A nanobody against an acyl dehydratase

A tryptophan on a helix is the most distinctive residue of this site on the target, an acyl dehydratase from Pseudomonadota. Its broad indole ring offers a surface for nonpolar contact, and its neighbours include a leucine, glutamines and acidic side chains. The binder is a nanobody of 112 residues. All interfaces here are generated by a model, and all effects on binding are predicted from them rather than measured.

Target sequence: MKFADFKEGDIHELGPVLVDQEESIAFAERYDSQWFHVDPELARDGQWHGLIVSGWFTCALAMRLISREILADSDCYASPGLTYLKWLHPVRPGDQLRMKVRVIEARRSSSKDWLGVVRYQWTLRNQEEIEVLDLEAMTLFKLD

Starting nanobody: EVQLVESGGGLVQAGGSLRLSCVASGILDVRKAQAWYRQPPGNERDWVATIQWSGTNYADSVKGRFTVSRDNAKNTLYLQMNSLEPEDTATYYCWDSKNKIWGQGTLVTVSS

Computed backbone of the complex, before any changes:
Amino acid sequence: MKFADFKEGDIHELGPVLVDQEESIAFAERYDSQWFHVDPELARDGQWHGLIVSGWFTCALAMRLISREILADSDCYASPGLTYLKWLHPVRPGDQLRMKVRVIEARRSSSKDWLGVVRYQWTLRNQEEIEVLDLEAMTLFKLD
Amino acid sequence: EVQLVESGGGLVQAGGSLRLSCVASGILDVRKAQAWYRQPPGNERDWVATIQWSGTNYADSVKGRFTVSRDNAKNTLYLQMNSLEPEDTATYYCWDSKNKIWGQGTLVTVSS
């Protein structure tokens, strides 16, 4: 999507994405190797009663959807950060995650007239319609 | 090949304390989890506690009474059991997540 395609109040629906156990374990072994993210047998017996994915893996899945569905051919320049990030519910292998992207603000940059600024809310919900991730991101797009 | 041997079980009165040991024949990887389980007579093996580099976790039934610890120099895992109850009667096993191995178990009997 180009900057001009973003309209304030628009909602884009992305996914579903299947949460793959092998991928979630491989991610956690490198980046967040807590036992309840990497050991399915011990996690099943432990306090979570099953493997839960790293919250950062959930963010990676969201970013993969954004990267492929929103940022493809976009002239994206940079992202200055997130306003907030909330992990609201455990995510497990076998979950089906659906994403909503709600455009909050779409404006030209006041300091750089060759940039558009998009601020949007990313939410993920599982197959039971339970919200698992809520964040607000900003992306800078080249206008030309 | 790493082997695990538990010891320190025995007969104890309710309200008493025991310290279990689990000696490994090789180096335990501190980045991987080690755990204590217990199998009450006639029941399935239940999770008790886990230790990893990031901290410890406990089953609700033992929180505040049991403490898991590790001595890396001795390749030994410990379970300190305080305020023992008859429901704590079980064979206690240690588990190493890296090698996916069990110890032989040590019997704890708590009498009323």

Numbering is sequential along each chain and follows no antibody scheme. Swaps are always in the binder, and each trial is made on the working design, the best so far.

At the start, binder A33, W47, T50, Q52 and N57 surround target W35. Binder Y37 hydrogen-bonds to target D45, while binder S97 and K100 engage target D39.

1. Predicted affinity after K32L, S54A, N57Y and W95K is greatly reduced. Binder N57, in CDR2, hydrogen-bonds to target W35 and rests against it and target Q47; the other three positions only graze the target. The variant has no reliable placement. Tyrosine may be a poor substitute for the compact amide, but no swap can be singled out.

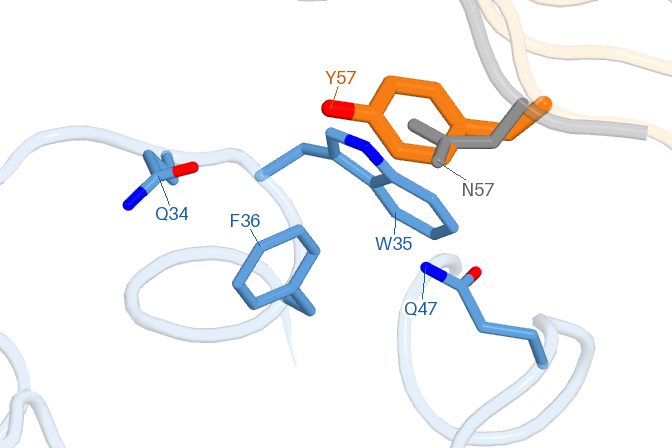
N57Y beside target Q34, W35, F36 and Q47, with the old side chain gray, the new one orange and the target's residues blue. Dashes in these pictures mark polar contacts in a single prediction; the text counts only contacts that most of the models share.

2. As a result of R31N, S54Q, N57L and S97G, modelled affinity falls sharply. Leucine cannot make the side-chain hydrogen bond of binder N57 to target W35, and glycine lacks the hydroxyl of binder S97, which bonds to target D39. Either loss could explain why no convincing complex forms. Binder R31 and S54 are peripheral.

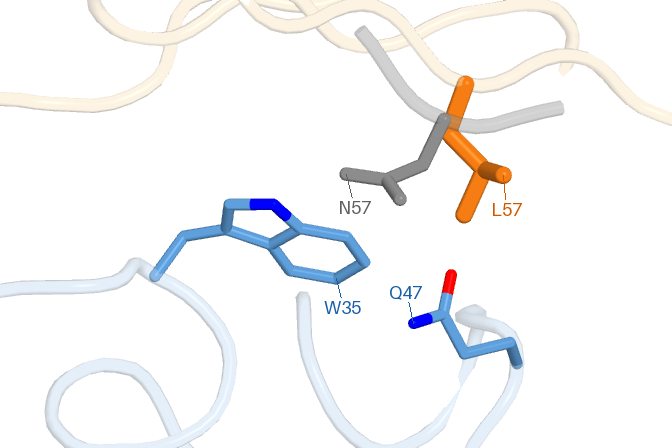
N57L beside target W35 and Q47.

3. The model suggests that S97R leaves affinity far lower than before. An arginine in CDR3 might seem a natural partner for target D39, yet the serine's hydrogen bond gives way to an uncertain binding mode. The long side chain probably fits poorly here, whatever its charge.

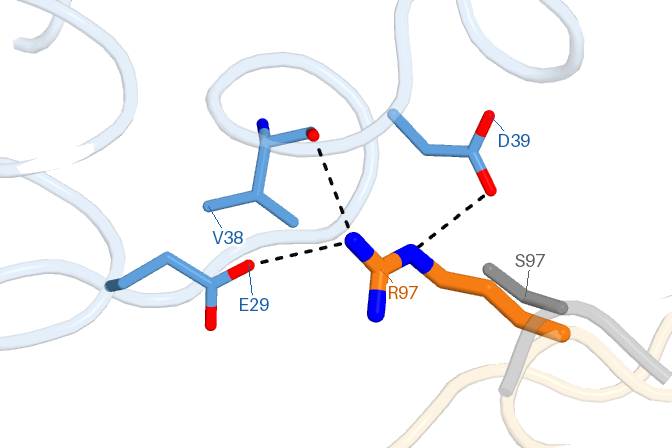
S97R with target E29, V38 and D39.

4. The status of K32H, Q52N, W95F and S97D is predicted affinity far below the working design's. Binder Q52, in CDR2, hydrogen-bonds to the backbone of target S33 and W35, which the shorter asparagine may not reach. S97D also brings a negative charge toward target D39. Without a dependable structure, these causes cannot be separated.

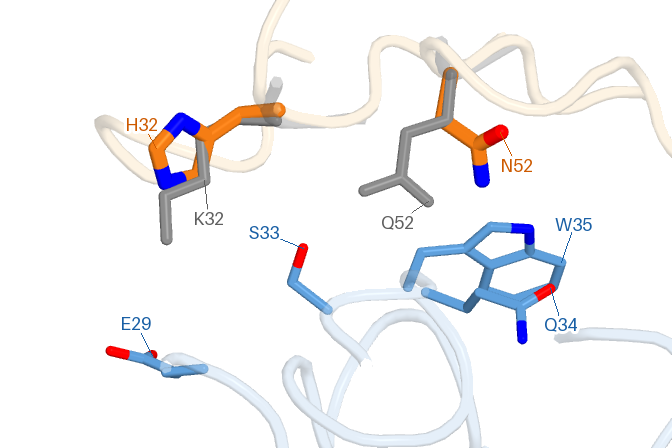
Q52N and K32H, laid onto the earlier design's pose, with target E29, S33, Q34 and W35.

5. Against the working design, the A33F variant loses heavily on predicted affinity. Binder A33, in CDR1, lies against target W35. Phenylalanine could in principle stack with an indole, but the model no longer settles on a complex, suggesting that a space suited to a methyl group cannot take a ring.

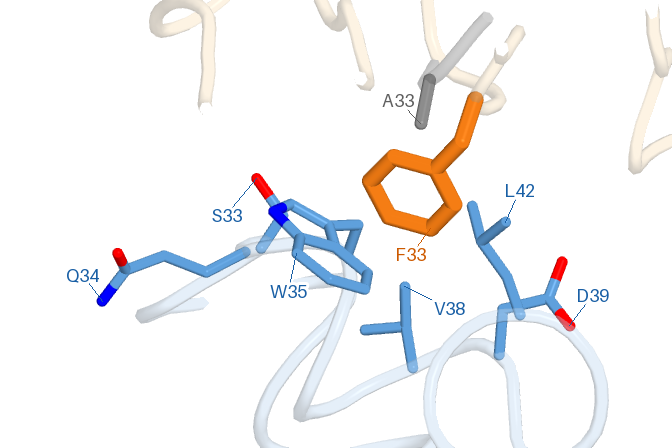
A33F among target S33, Q34, W35, V38, D39 and L42.

6. Consider T50V with W53N, which is predicted to worsen binding greatly. Binder T50 touches target W35, and valine keeps its shape while removing its hydroxyl. Binder W53 only brushes target S33. The variant cannot be placed with confidence, and these contacts do not explain so large a loss.

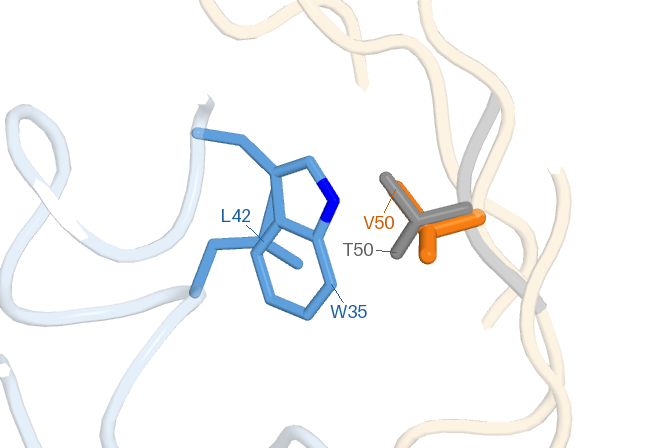
T50V near target W35 and L42.

7. Computed affinity after A33P, T50S, N57F and S97P is much reduced. Three swaps alter binder residues lining target W35, and the fourth removes the hydroxyl facing target D39. The prolines may also distort their loops. No trustworthy interface remains to show which matters most.

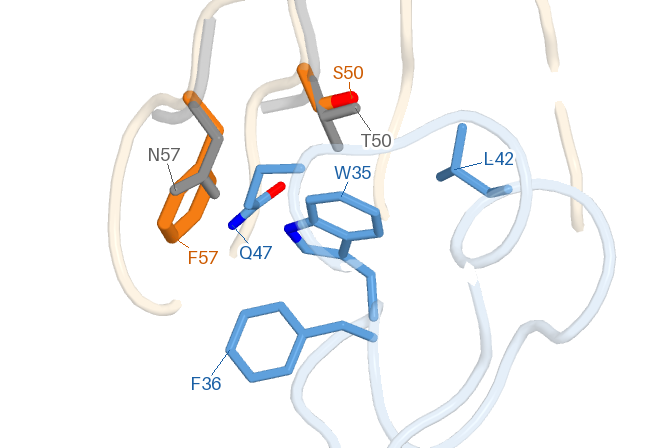
N57F and T50S, laid onto the earlier design's pose, with target W35, F36, L42 and Q47.

8. As a result of S97D, expected affinity drops steeply. The binder's hydroxyl, hydrogen-bonded to target D39, becomes a carboxylate, and the docking turns doubtful. Repulsion is plausible, but arginine also fares badly, so the shared problem may be replacing a small neutral residue with a larger charged one.

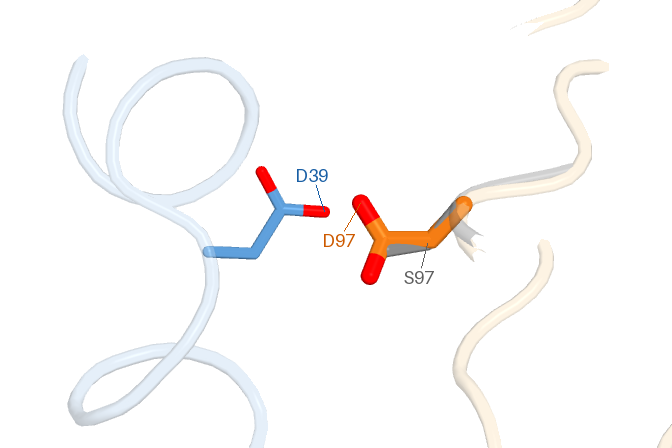
S97D, laid onto the earlier design's pose, with target D39.

9. The model suggests that N57L with S97Q leaves affinity much lower than before. Leucine again removes the polar group that bonds to target W35. Glutamine could donate a hydrogen bond to target D39, but is considerably longer than serine. The variant finds no clear position, and either swap may be responsible.

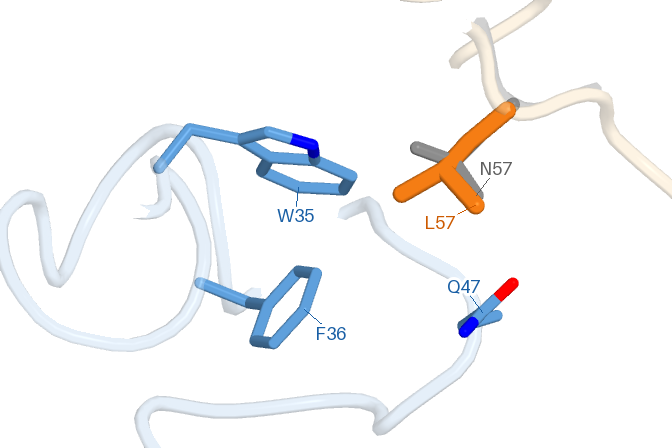
N57L with target W35, F36 and Q47.

10. For Q52T with W53N, the status is a large fall in predicted affinity, with no credible complex. Threonine is probably too short to copy the bonds from binder Q52 to the backbone of target S33 and W35. However, W53N also appears in the poorly rated trial 6, so it remains a suspect.

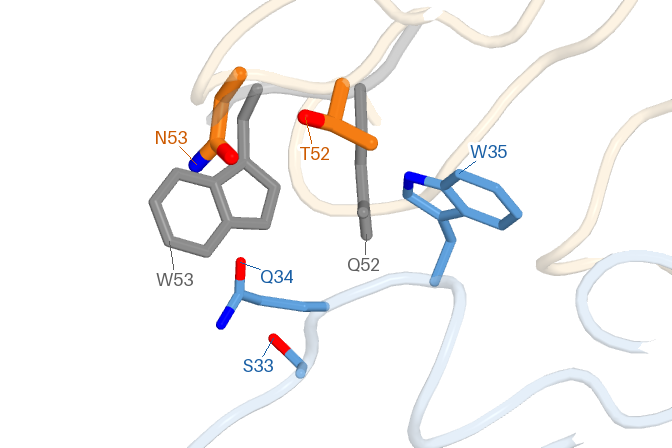
Q52T and W53N beside target S33, Q34 and W35.

11. Against the working design, the N57D variant wins on predicted affinity. Aspartate keeps the asparagine's hydrogen bond to target W35 and its close contact with target W35 and Q47, and adds a hydrogen bond to that glutamine. A carboxylate of nearly the same shape seems to preserve the fit while serving as a better acceptor. N57D is carried forward.

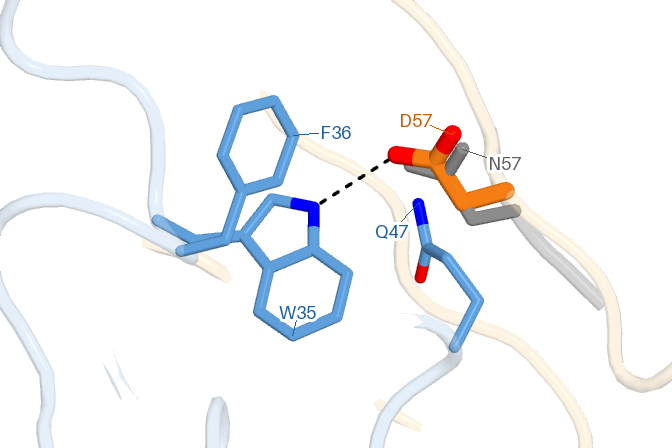
N57D with target W35, F36 and Q47.

12. Consider R31E, K32R, D57F and S97D, which together are expected to weaken binding severely. Phenylalanine cannot reproduce the hydrogen bonds of binder D57 to target W35 and Q47, and S97D is already costly alone. Binder R31 and K32 have little or no target contact. The model offers no secure arrangement of the chains.

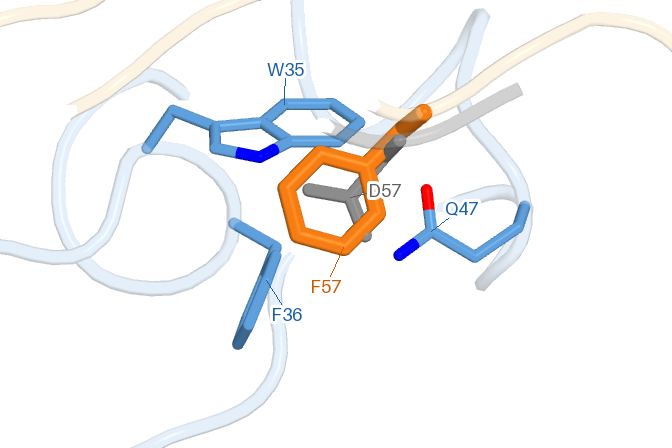
D57F with target W35, F36 and Q47.

13. Predicted affinity after G55N, Y58L, N99Y and K100R is improved. In the working design, binder K100 now only skims target D39 and E41; arginine forms salt bridges with both, as its broad guanidinium group is suited to do. Binder S97 loses its hydrogen bond to target D39, so that bond appears dispensable here. The other swapped positions make no lasting target contact before or after. K100R is the likeliest cause, though it is not isolated, and all four swaps are kept.

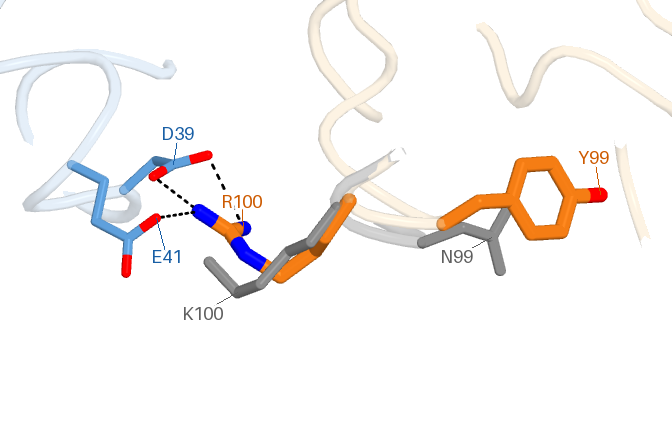
K100R and N99Y with target D39 and E41.

14. As a result of D57P, computed affinity decreases greatly, and the complex becomes uncertain. Proline has no polar side chain to maintain the bonds to target W35 and Q47, and its ring restricts the CDR2 backbone. Both effects may contribute.

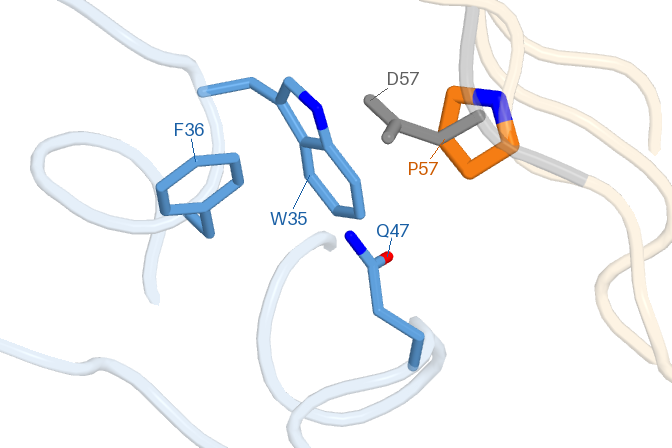
D57P with target W35, F36 and Q47.

15. The model suggests that R31G with A35V leaves affinity higher than before. Binder A35, in CDR1, scarcely reaches target L42, whereas valine sits against it, probably filling a small nonpolar gap. Binder position 31 has no persistent target contact as either residue, although glycine could affect the loop. Both swaps enter the working design, with the credit unresolved.

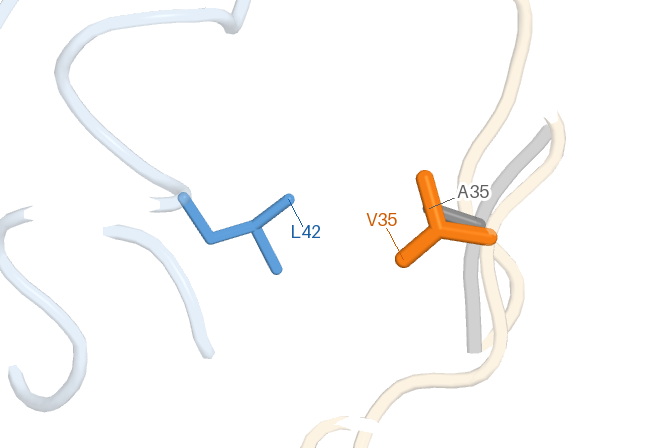
A35V beside target L42.

16. The status of A33E, T50H, W53P and R100E is modelled affinity far beneath the working design's. Glutamate at binder position 100 would face target D39 and E41 with like charge. Binder positions 33 and 50 gain bulk beside target W35, and proline replaces binder W53, which by now leans on target Q34. Any of these could account for the lack of a well-defined complex.

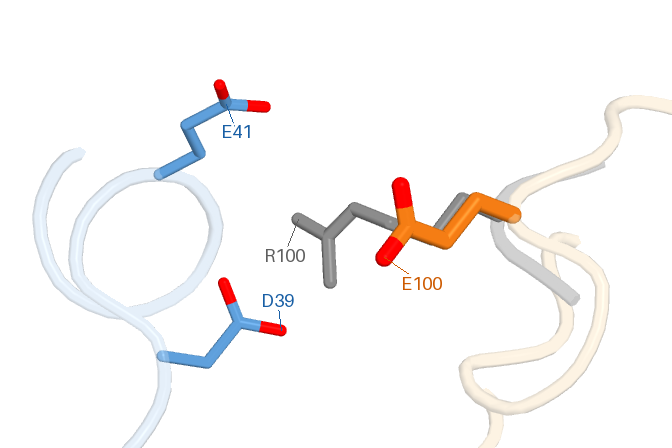
R100E, laid onto the earlier design's pose, with target D39 and E41.

17. Against the working design, the variant with V35L and D57E loses badly on predicted affinity. Binder L35 still meets target L42. Binder E57 touches target Q47 but loses the hydrogen bonds to it and to target W35, along with its packing against the tryptophan. The charge is unchanged, so the extra methylene probably misplaces the carboxylate, though the larger leucine may share the blame.

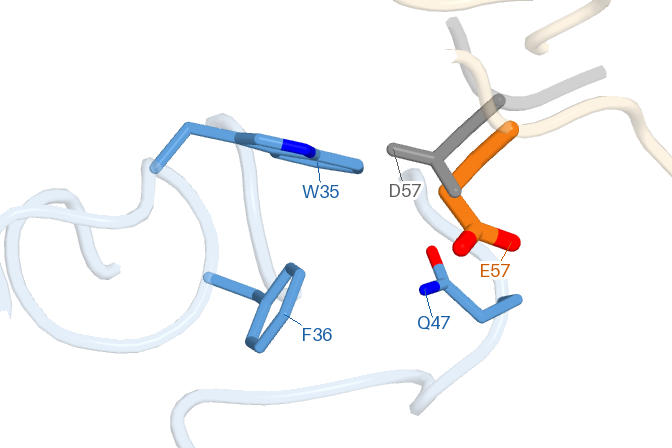
D57E with target W35, F36 and Q47.

18. Consider D57H with W95F, which is predicted to leave binding about the same. Histidine keeps the hydrogen bond to target W35 and still lies against target W35 and Q47. It gives up the bond to the glutamine and gains contact with target F36, perhaps an even trade. Binder F95, in CDR3, rests on target L42 as the tryptophan does. Neither swap is adopted.

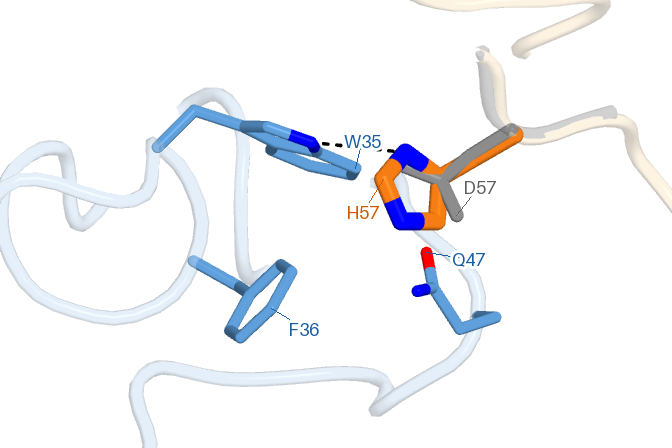
D57H with target W35, F36 and Q47.

The best design overall comes from trial 15 and carries R31G, A35V, G55N, N57D, Y58L, N99Y and K100R. Its interface is modelled with confidence, and it is predicted to bind far better than the start.

Final nanobody: EVQLVESGGGLVQAGGSLRLSCVASGILDVGKAQVWYRQPPGNERDWVATIQWSNTDLADSVKGRFTVSRDNAKNTLYLQMNSLEPEDTATYYCWDSKYRIWGQGTLVTVSS

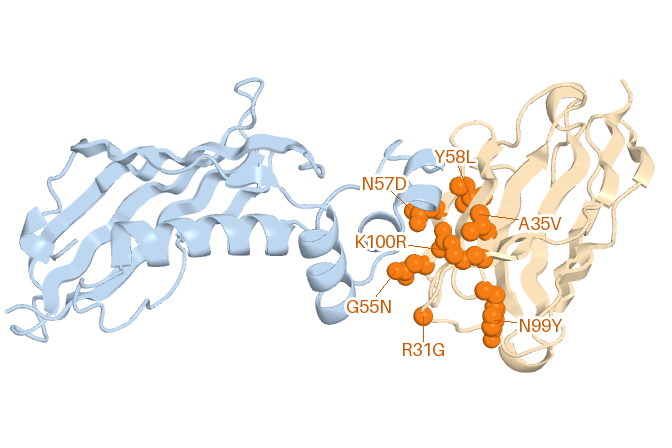
The whole final complex, with the target pale blue, the binder pale orange and the side chains that differ from the start as orange spheres.

The predictions favor a close fit around target W35, made by a small binder A33, by binder T50 and framework W47, and by binder Q52, which reaches the target's backbone. Binder position 57 appears to need a polar side chain placed to hydrogen-bond with target W35. Aspartate also bonds to target Q47, and histidine is tolerated alongside W95F. Target L42 suits a modest nonpolar residue such as binder V35 and an aromatic at binder position 95. Among the target's acids, D45 pairs with binder Y37, and D39 and E41 with binder R100.

The predictions argue most directly against a bulky ring at binder position 33, proline at 57, and arginine or aspartate in place of serine at 97. On the weaker evidence of combined swaps, they also discourage glutamate, leucine, phenylalanine or tyrosine at binder position 57, shorter side chains at 52, and a negative charge at 100.